Interviewer: An arginine with a phenylalanine right beside it stands out on one helix of this largely polar site. The target is a bacterial reactive intermediate/imine deaminase, and the binder is a 94-residue minibinder.

Target sequence: MILNSMKKVLDTPNSPKAVGTYNQAVESNNFIFTSGQVGIDLSSNKLVEGGISNEVNQVLQNIESILNDANLNKNHIIKLTVFLIDLNQFEIVNESFKRFFGNIDFPARSTVEVSKLPLGANIEIECIASK

Starting design: NNEGAVLTKLEKFAVLFDESQEAMEKLNAMLNRIRAESTDKSEEEVREMGRAVSYGFYAPMRAVKKLAKTKKEIRAATAAVLKASAAAEEKALQ

Computed backbone of the complex, before any changes:
Amino acid sequence: MILNSMKKVLDTPNSPKAVGTYNQAVESNNFIFTSGQVGIDLSSNKLVEGGISNEVNQVLQNIESILNDANLNKNHIIKLTVFLIDLNQFEIVNESFKRFFGNIDFPARSTVEVSKLPLGANIEIECIASK
Amino acid sequence: NNEGAVLTKLEKFAVLFDESQEAMEKLNAMLNRIRAESTDKSEEEVREMGRAVSYGFYAPMRAVKKLAKTKKEIRAATAAVLKASAAAEEKALQ
């Protein structure tokens, strides 16, 4: 095929698979854009139990496993968009991000409240990463 | 420190997350090394090399998540997974 795709699909077995009209992530030029991730645990294929704190941690792992498939990692994250059912849980998200990023500079971030998320999740996060 | 105690489901998730975070720092170092030492290869070749390492980490870690019952078991199994990942790294760089 002569056409060099403007968009490259990423699909890793190490993160929950796409089950609809979307991909786990797509790459264009130097950027990777993930679909919004919810706290699905691959071993059970269900949302993790224990509330939003466990969901945030699982979402971050799902995002990092997608980036690892492109040989990238959390250092390459430039933007996170956070969707919460309850914005009062903002502090729980902050604590998880502090643990996840450690000494790495935090990415750009938007956090908003929404009325509903897939599977009844408490949080969804989408990621933009740069090579 | 009762690392041999059987963990509840929620305790197990917390322990697994912490151990995985520590282990992923090492995985990320391996992937960074692959990029740094493979500048003469195509981007897709470098990704395939990285996948050999990261797949060998994530798939066994799912088994650890399913089967381990204690903090001691999680730590020992995670160390074994990392050792296998390091071997895959060396093989990829040969």

How do they meet?

Designer: The binder's first two helices lie against target helices and the neighbouring loops and strands. All structures and outcomes here are model predictions, so experiments might show something different.

Interviewer: Does Val46His/Tyr58His show enhanced affinity over the starting design?

Designer: No, predicted affinity is greatly diminished. On binder helix 2, Val46 only grazes target Asn71, while Tyr58 rests against target Asn14, Ser65 and Asn68 and hydrogen-bonds to Asn68. The variant has no reliable placement. Losing the tyrosine's contacts is a plausible cause, but the changes come together.

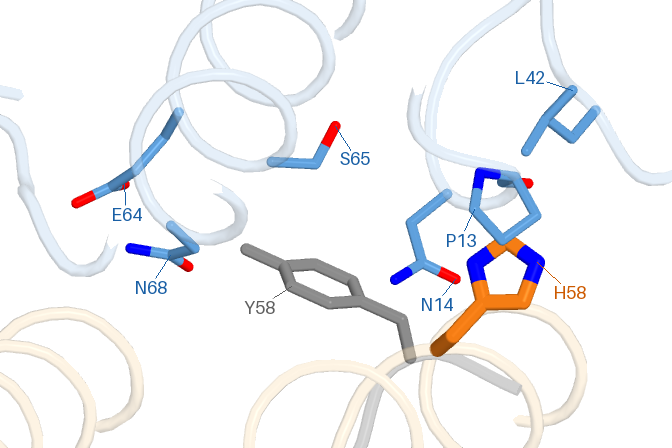
Tyr58His is overlaid on the earlier pose near target Asn14, Ser65 and Asn68, with the old side chain gray, the new one orange and target residues blue. Here and below, any dashes link polar atoms that lie close in one sampled model; the text counts only contacts that most of the models share.

Interviewer: Does Phe17Tyr/Asn28Glu lose affinity for the target?

Designer: Yes, the predicted loss is large. On binder helix 1, Phe17 lies against target Asn57, Gln61 and Arg99, and Asn28 hydrogen-bonds to target Glu64 and Asn68. Glutamate would bring a like charge toward Glu64 and remove a hydrogen-bond donor, though without a dependable pose that remains an inference.

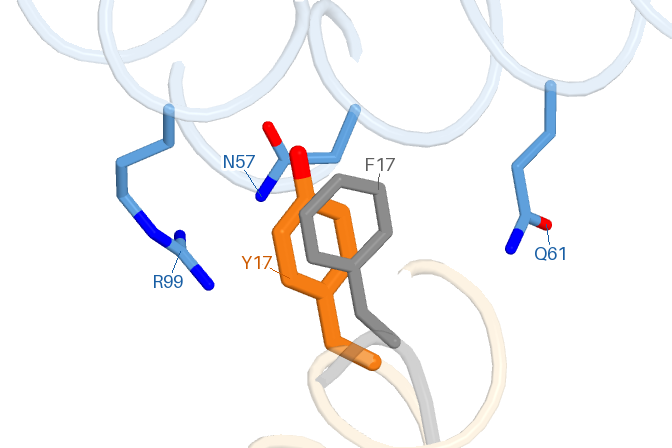
Phe17Tyr is overlaid on the earlier pose beside target Asn57, Gln61 and Arg99.

Interviewer: What is your verdict on Arg47Leu/Tyr58Ala: a help, a hindrance or neither?

Designer: A severe hindrance to predicted binding. Arg47, on binder helix 2, forms a salt bridge with target Glu27 and touches Ala70. Leucine cannot supply that charge, and alanine removes the ring at binder position 58. No convincing complex emerges.

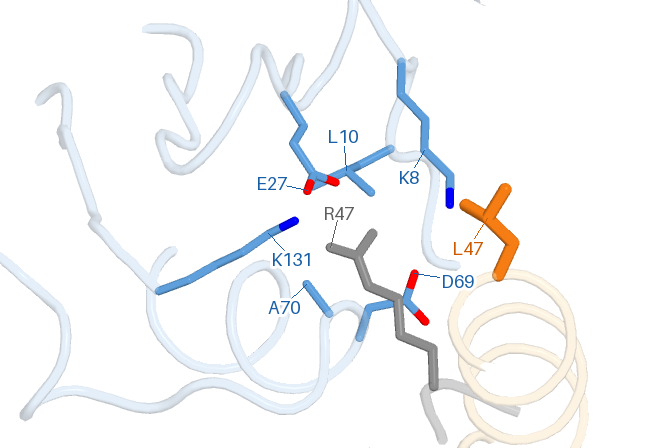
Arg47Leu is overlaid on the earlier pose near target Lys8, Glu27 and Ala70.

Interviewer: Is complex formation favoured or disfavoured by Lys9Ala/Arg47Pro?

Designer: Strongly disfavoured in the prediction. The changes remove the binder side chains that pair with target Glu49, from helix 1, and Glu27, from helix 2. Proline may also distort its helix, but the pose is too uncertain to tell.

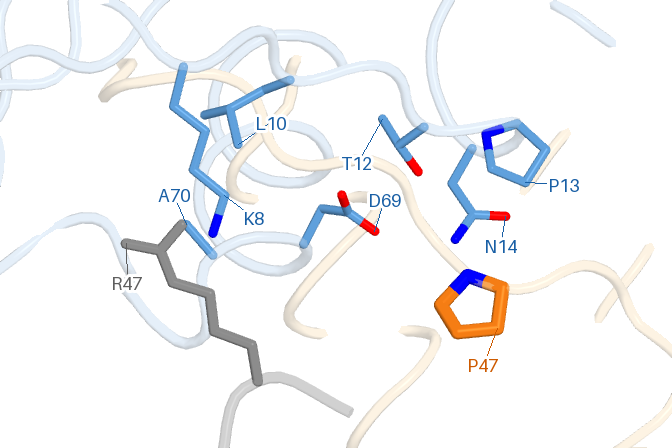
Arg47Pro is overlaid on the earlier pose near target Lys8, Asp69 and Ala70.

Interviewer: Is Glu44Asp predicted to improve on the running best?

Designer: No, it is roughly equal. On binder helix 2, Glu44 hardly reaches target Lys8, whereas aspartate forms a salt bridge with it. That contact brings no evident benefit, so the starting design stays.

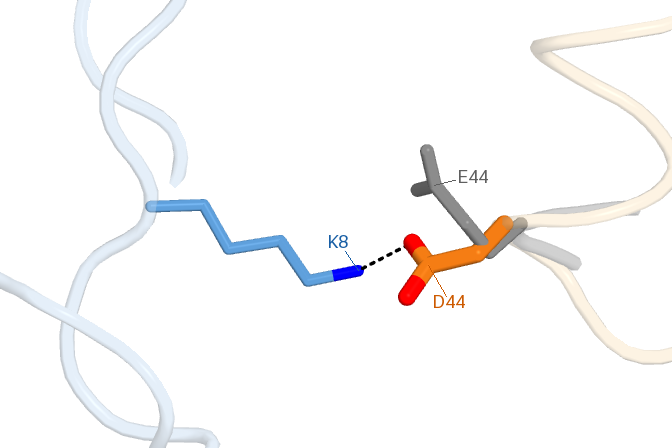
Glu44Asp is shown with target Lys8.

Interviewer: Evaluate the effect of Met24Arg/Tyr58Asn on affinity.

Designer: Predicted affinity decreases. On binder helix 1, Arg24 keeps methionine's contact with target Glu64, adding a salt bridge to it and a hydrogen bond to Asn68. Binder Glu25 also pairs with target Lys74. But binder Asn58 touches only target Asn14, so the lost tyrosine contacts may outweigh those additions.

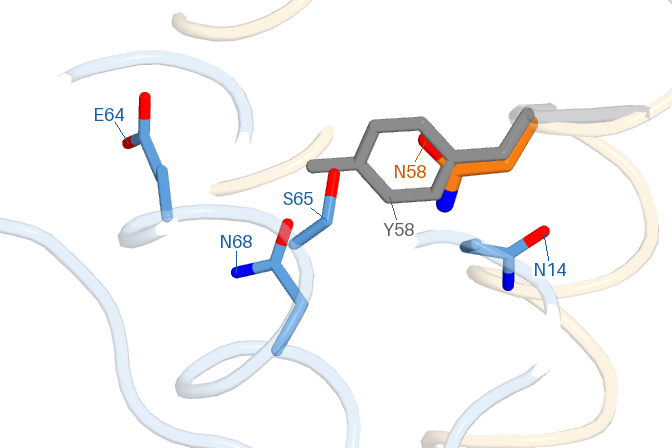
Tyr58Asn is shown with target Asn14, Ser65 and Asn68.

Interviewer: Does Glu43Asp/Tyr58Phe show enhanced affinity over the running best?

Designer: No, computed affinity is sharply diminished. Binder Phe58 keeps the ring's packing but lacks the hydroxyl that bonds to target Asn68. On the same helix, Asp43 retains glutamate's salt bridge to target Lys131. That suggests the hydroxyl matters, although the shorter acid could contribute.

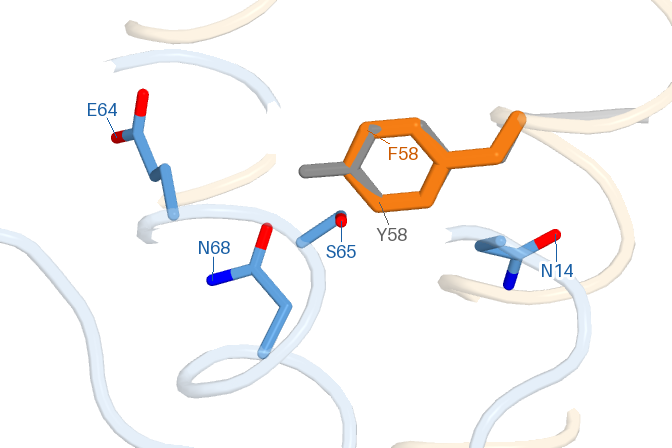
Tyr58Phe appears beside target Asn14, Ser65 and Asn68.

Interviewer: Does Glu25Asp lose affinity?

Designer: No, it gains predicted affinity and becomes the running best. Glu25, on binder helix 1, has no lasting target contact, while aspartate forms a salt bridge with target Lys74. Binder Met24 also picks up target Gln61. The shorter, less flexible acid probably holds its charge in a better place.

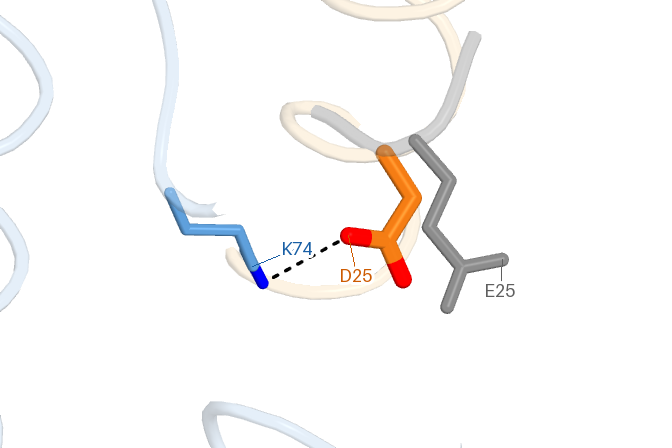
Glu25Asp is shown with target Lys74.

Interviewer: Is Phe17Thr/Gln21Phe a help, a hindrance or neither?

Designer: A help to modelled binding, and both changes carry forward. On binder helix 1, Gln21 hydrogen-bonds to target Gln61 and touches Phe100. Phenylalanine trades that bond for packing across target Asn57, Gln61, Arg99 and Phe100, while binder Thr17 maintains the Asn57 contact. A ring seems well placed at position 21, though neither change is tested alone.

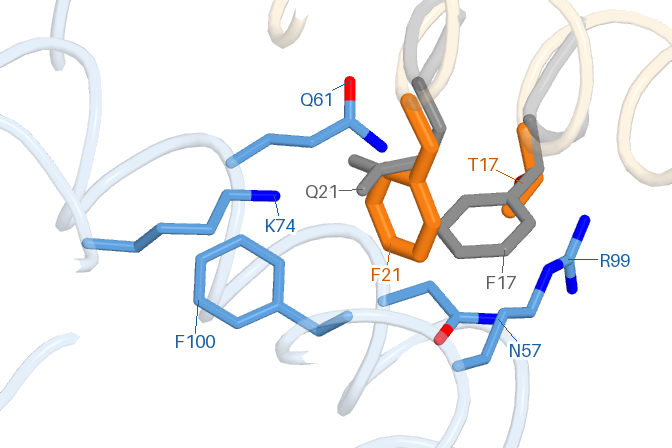
Phe17Thr/Gln21Phe is shown with target Asn57, Gln61, Arg99 and Phe100.

Interviewer: Does Phe21Glu/Tyr55Gln favour or disfavour complex formation?

Designer: It is predicted to disfavour it heavily. Binder Glu21 gives up the ring's packing and merely brushes target Asn57. On binder helix 2, Tyr55 lies against target Pro13 and hydrogen-bonds to Asp69, whereas glutamine scarcely reaches either. Contacts fade elsewhere too, and either missing ring could be responsible.

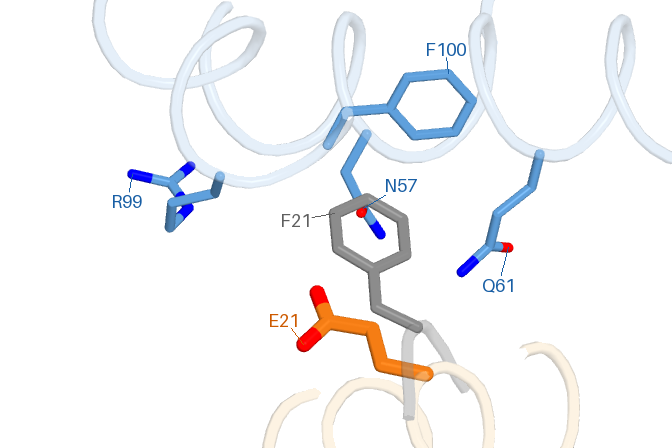
Phe21Glu appears among target Asn57, Gln61, Arg99 and Phe100.

Interviewer: Is Arg47His expected to improve on the running best?

Designer: No, it is a large predicted step backward. Binder Arg47 pairs with target Glu27 and hydrogen-bonds to the Ala70 backbone. Histidine still touches Ala70 and bonds to the target's Asp69 backbone instead, but the salt bridge disappears. It is probably too short and too weakly charged to substitute.

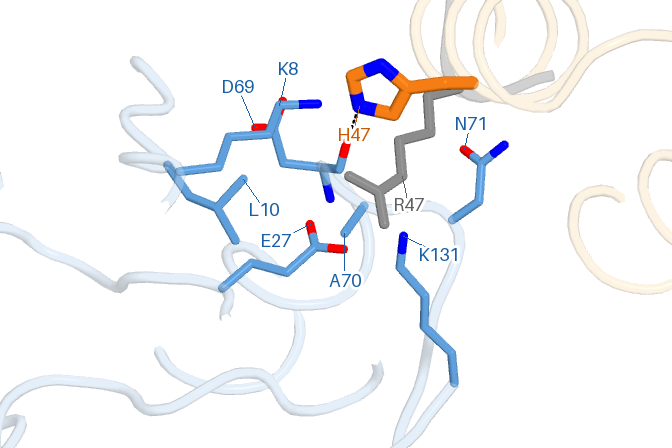
Arg47His is shown with target Glu27, Asp69 and Ala70.

Interviewer: How does Arg47Gln affect affinity?

Designer: Computed affinity decreases. Binder Gln47 hydrogen-bonds to target Lys8, stays against Ala70 and avoids arginine's like-charge approach to Lys8 and Lys131. That apparently does not repay losing the Glu27 bridge and the backbone bond.

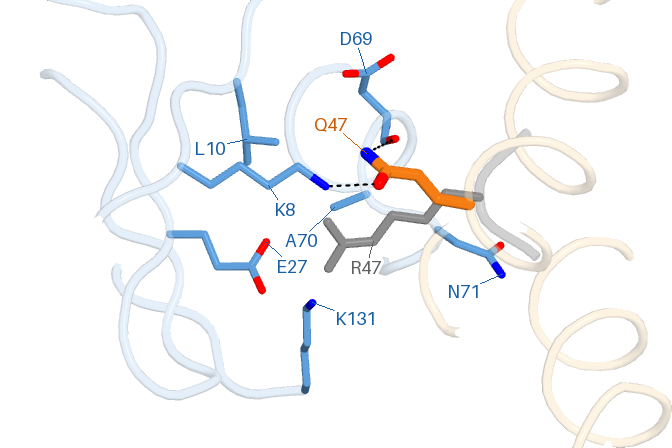
Arg47Gln is shown with target Lys8, Glu27, Ala70 and Lys131.

Interviewer: Does Met24Tyr/Arg47Tyr enhance affinity?

Designer: No, predicted affinity is much diminished. Binder Tyr24 covers target Gln61 and Glu64, as methionine does. Binder Tyr47 leans on target Lys8 and Ala70 without arginine's salt bridge or backbone bond. That loss fits the single changes at position 47, though Tyr24 may share the blame.

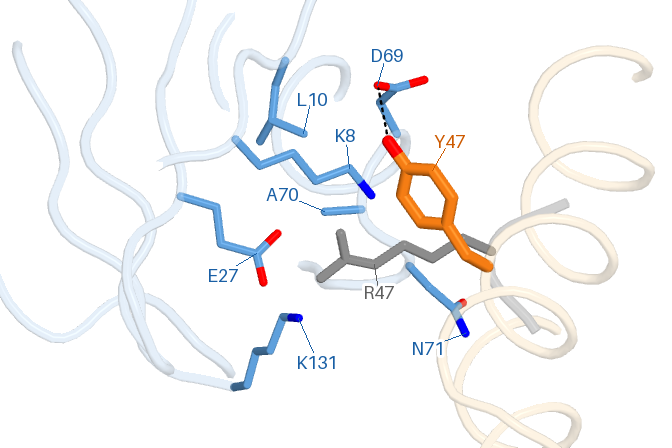
Arg47Tyr appears beside target Lys8, Glu27 and Ala70.

Interviewer: Does Glu22Asp/Ala63Glu lose affinity?

Designer: No, it is predicted to gain, and both changes join the running best. On binder helix 1, Glu22 has no stable partner, but aspartate forms a salt bridge with target Arg99. The backbone of binder Asp18 also gains a hydrogen bond to that arginine. Position 63, on binder helix 2, makes no steady contact either way, so the contacts point toward Asp22 without isolating it.

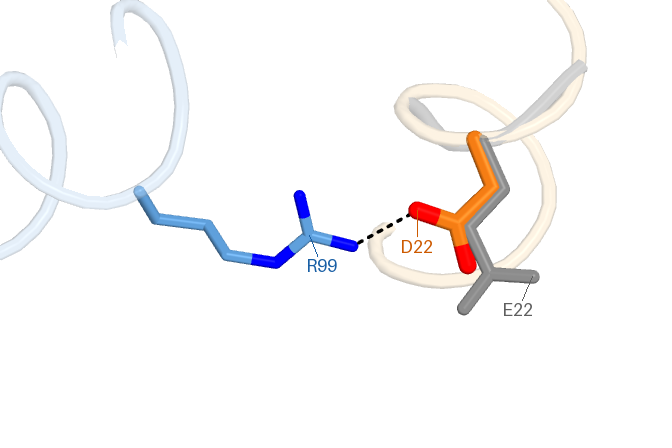
Glu22Asp is shown with target Arg99.

Interviewer: What is your verdict on Phe13Arg/Tyr58Gln?

Designer: A hindrance to predicted binding. On binder helix 1, Arg13 keeps phenylalanine's contact with target Asn54, adds Val48 and pairs with Asp41. Binder Gln58 touches target Asn14 and hydrogen-bonds to Ser65 but loses Asn68, which may again cost more than the additions return.

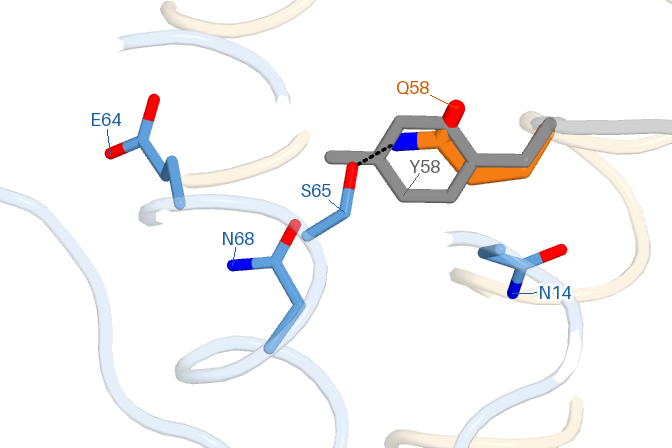
Tyr58Gln is shown with target Asn14, Ser65 and Asn68.

Interviewer: Is complex formation favoured or disfavoured by Asn28Asp/Arg47Glu?

Designer: Strongly disfavoured, as modelled. Binder Glu47 pairs with target Lys8 and Lys131 but abandons Glu27 and Ala70. Binder Asp28 pairs with target Lys74 but loses the hydrogen bonds to Glu64 and Asn68 and puts negative charge near Glu64. The new salt bridges seem poor compensation.

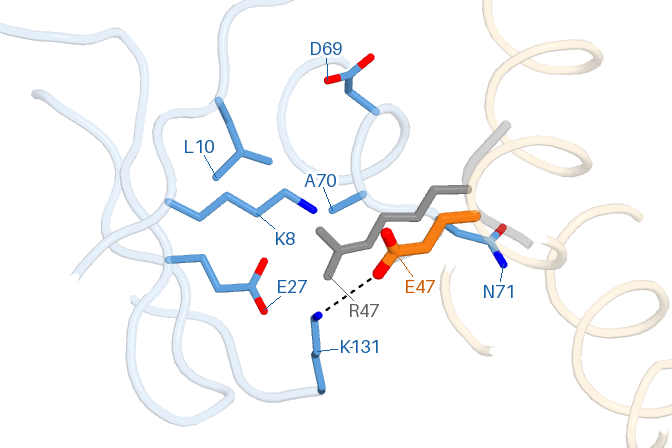
Arg47Glu appears among target Lys8, Glu27, Ala70 and Lys131.

Interviewer: Is Arg35Gln/Tyr55Met predicted to be an improvement?

Designer: No, it is about equal, and neither change is kept. On binder helix 1, Arg35 hydrogen-bonds to the backbone of target Asn71, and glutamine also bonds to that residue. Binder Met55 stays against target Pro13 without tyrosine's bond to Asp69, suggesting that packing matters more there.

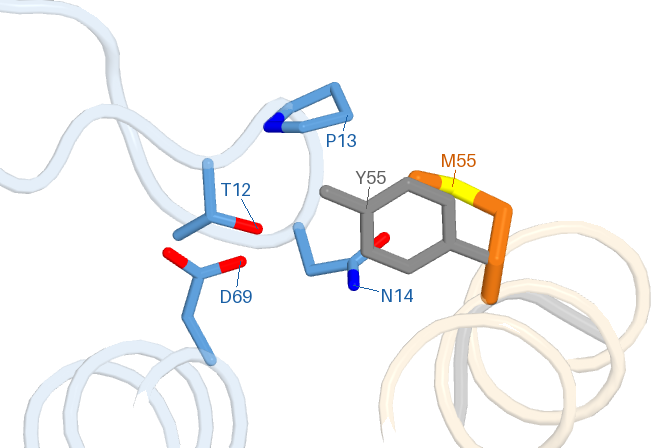
Tyr55Met is shown with target Pro13 and Asp69.

Interviewer: Which design is best overall?

Designer: The one carrying Phe17Thr/Gln21Phe/Glu22Asp/Glu25Asp/Ala63Glu, which is predicted to bind far better than the start and has a confidently modelled interface.

Its sequence is: NNEGAVLTKLEKFAVLTDESFDAMDKLNAMLNRIRAESTDKSEEEVREMGRAVSYGFYAPMREVKKLAKTKKEIRAATAAVLKASAAAEEKALQ

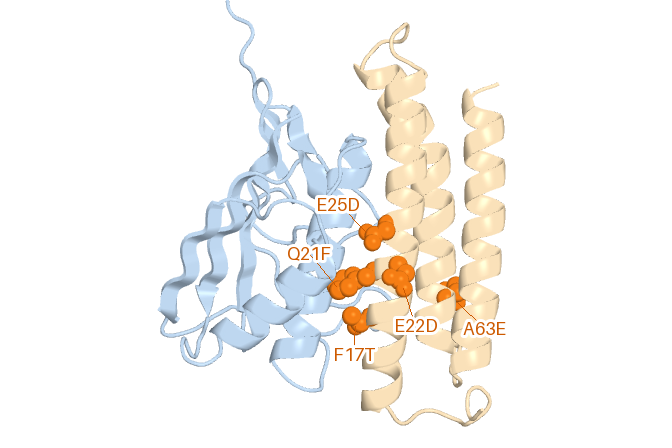
The whole final complex shows the target in pale blue and the binder in pale orange, with side chains that differ from the start as orange spheres.

Interviewer: What does this target want from a binder?

Designer: On binder helix 1, the predictions favour phenylalanine at 21, alongside threonine at 17, to cover the patch around target Arg99 and Phe100. They favour aspartates at 22 and 25, facing target Arg99 and Lys74, and keeping a neutral amide at 28 for target Glu64 and Asn68.

On binder helix 2, they favour arginine at 47, reaching target Glu27 and the Ala70 backbone despite the nearby lysines, and tyrosine at 58, offering both ring and hydroxyl to target Asn68. Binder positions 35, 44 and 55 look more tolerant, provided 55 still covers target Pro13.

They argue against replacing binder Arg47 and, on evidence from paired changes only, against replacing Tyr58 or putting acids at 21 or 28. They do not reward an extra salt bridge that comes at the expense of those contacts.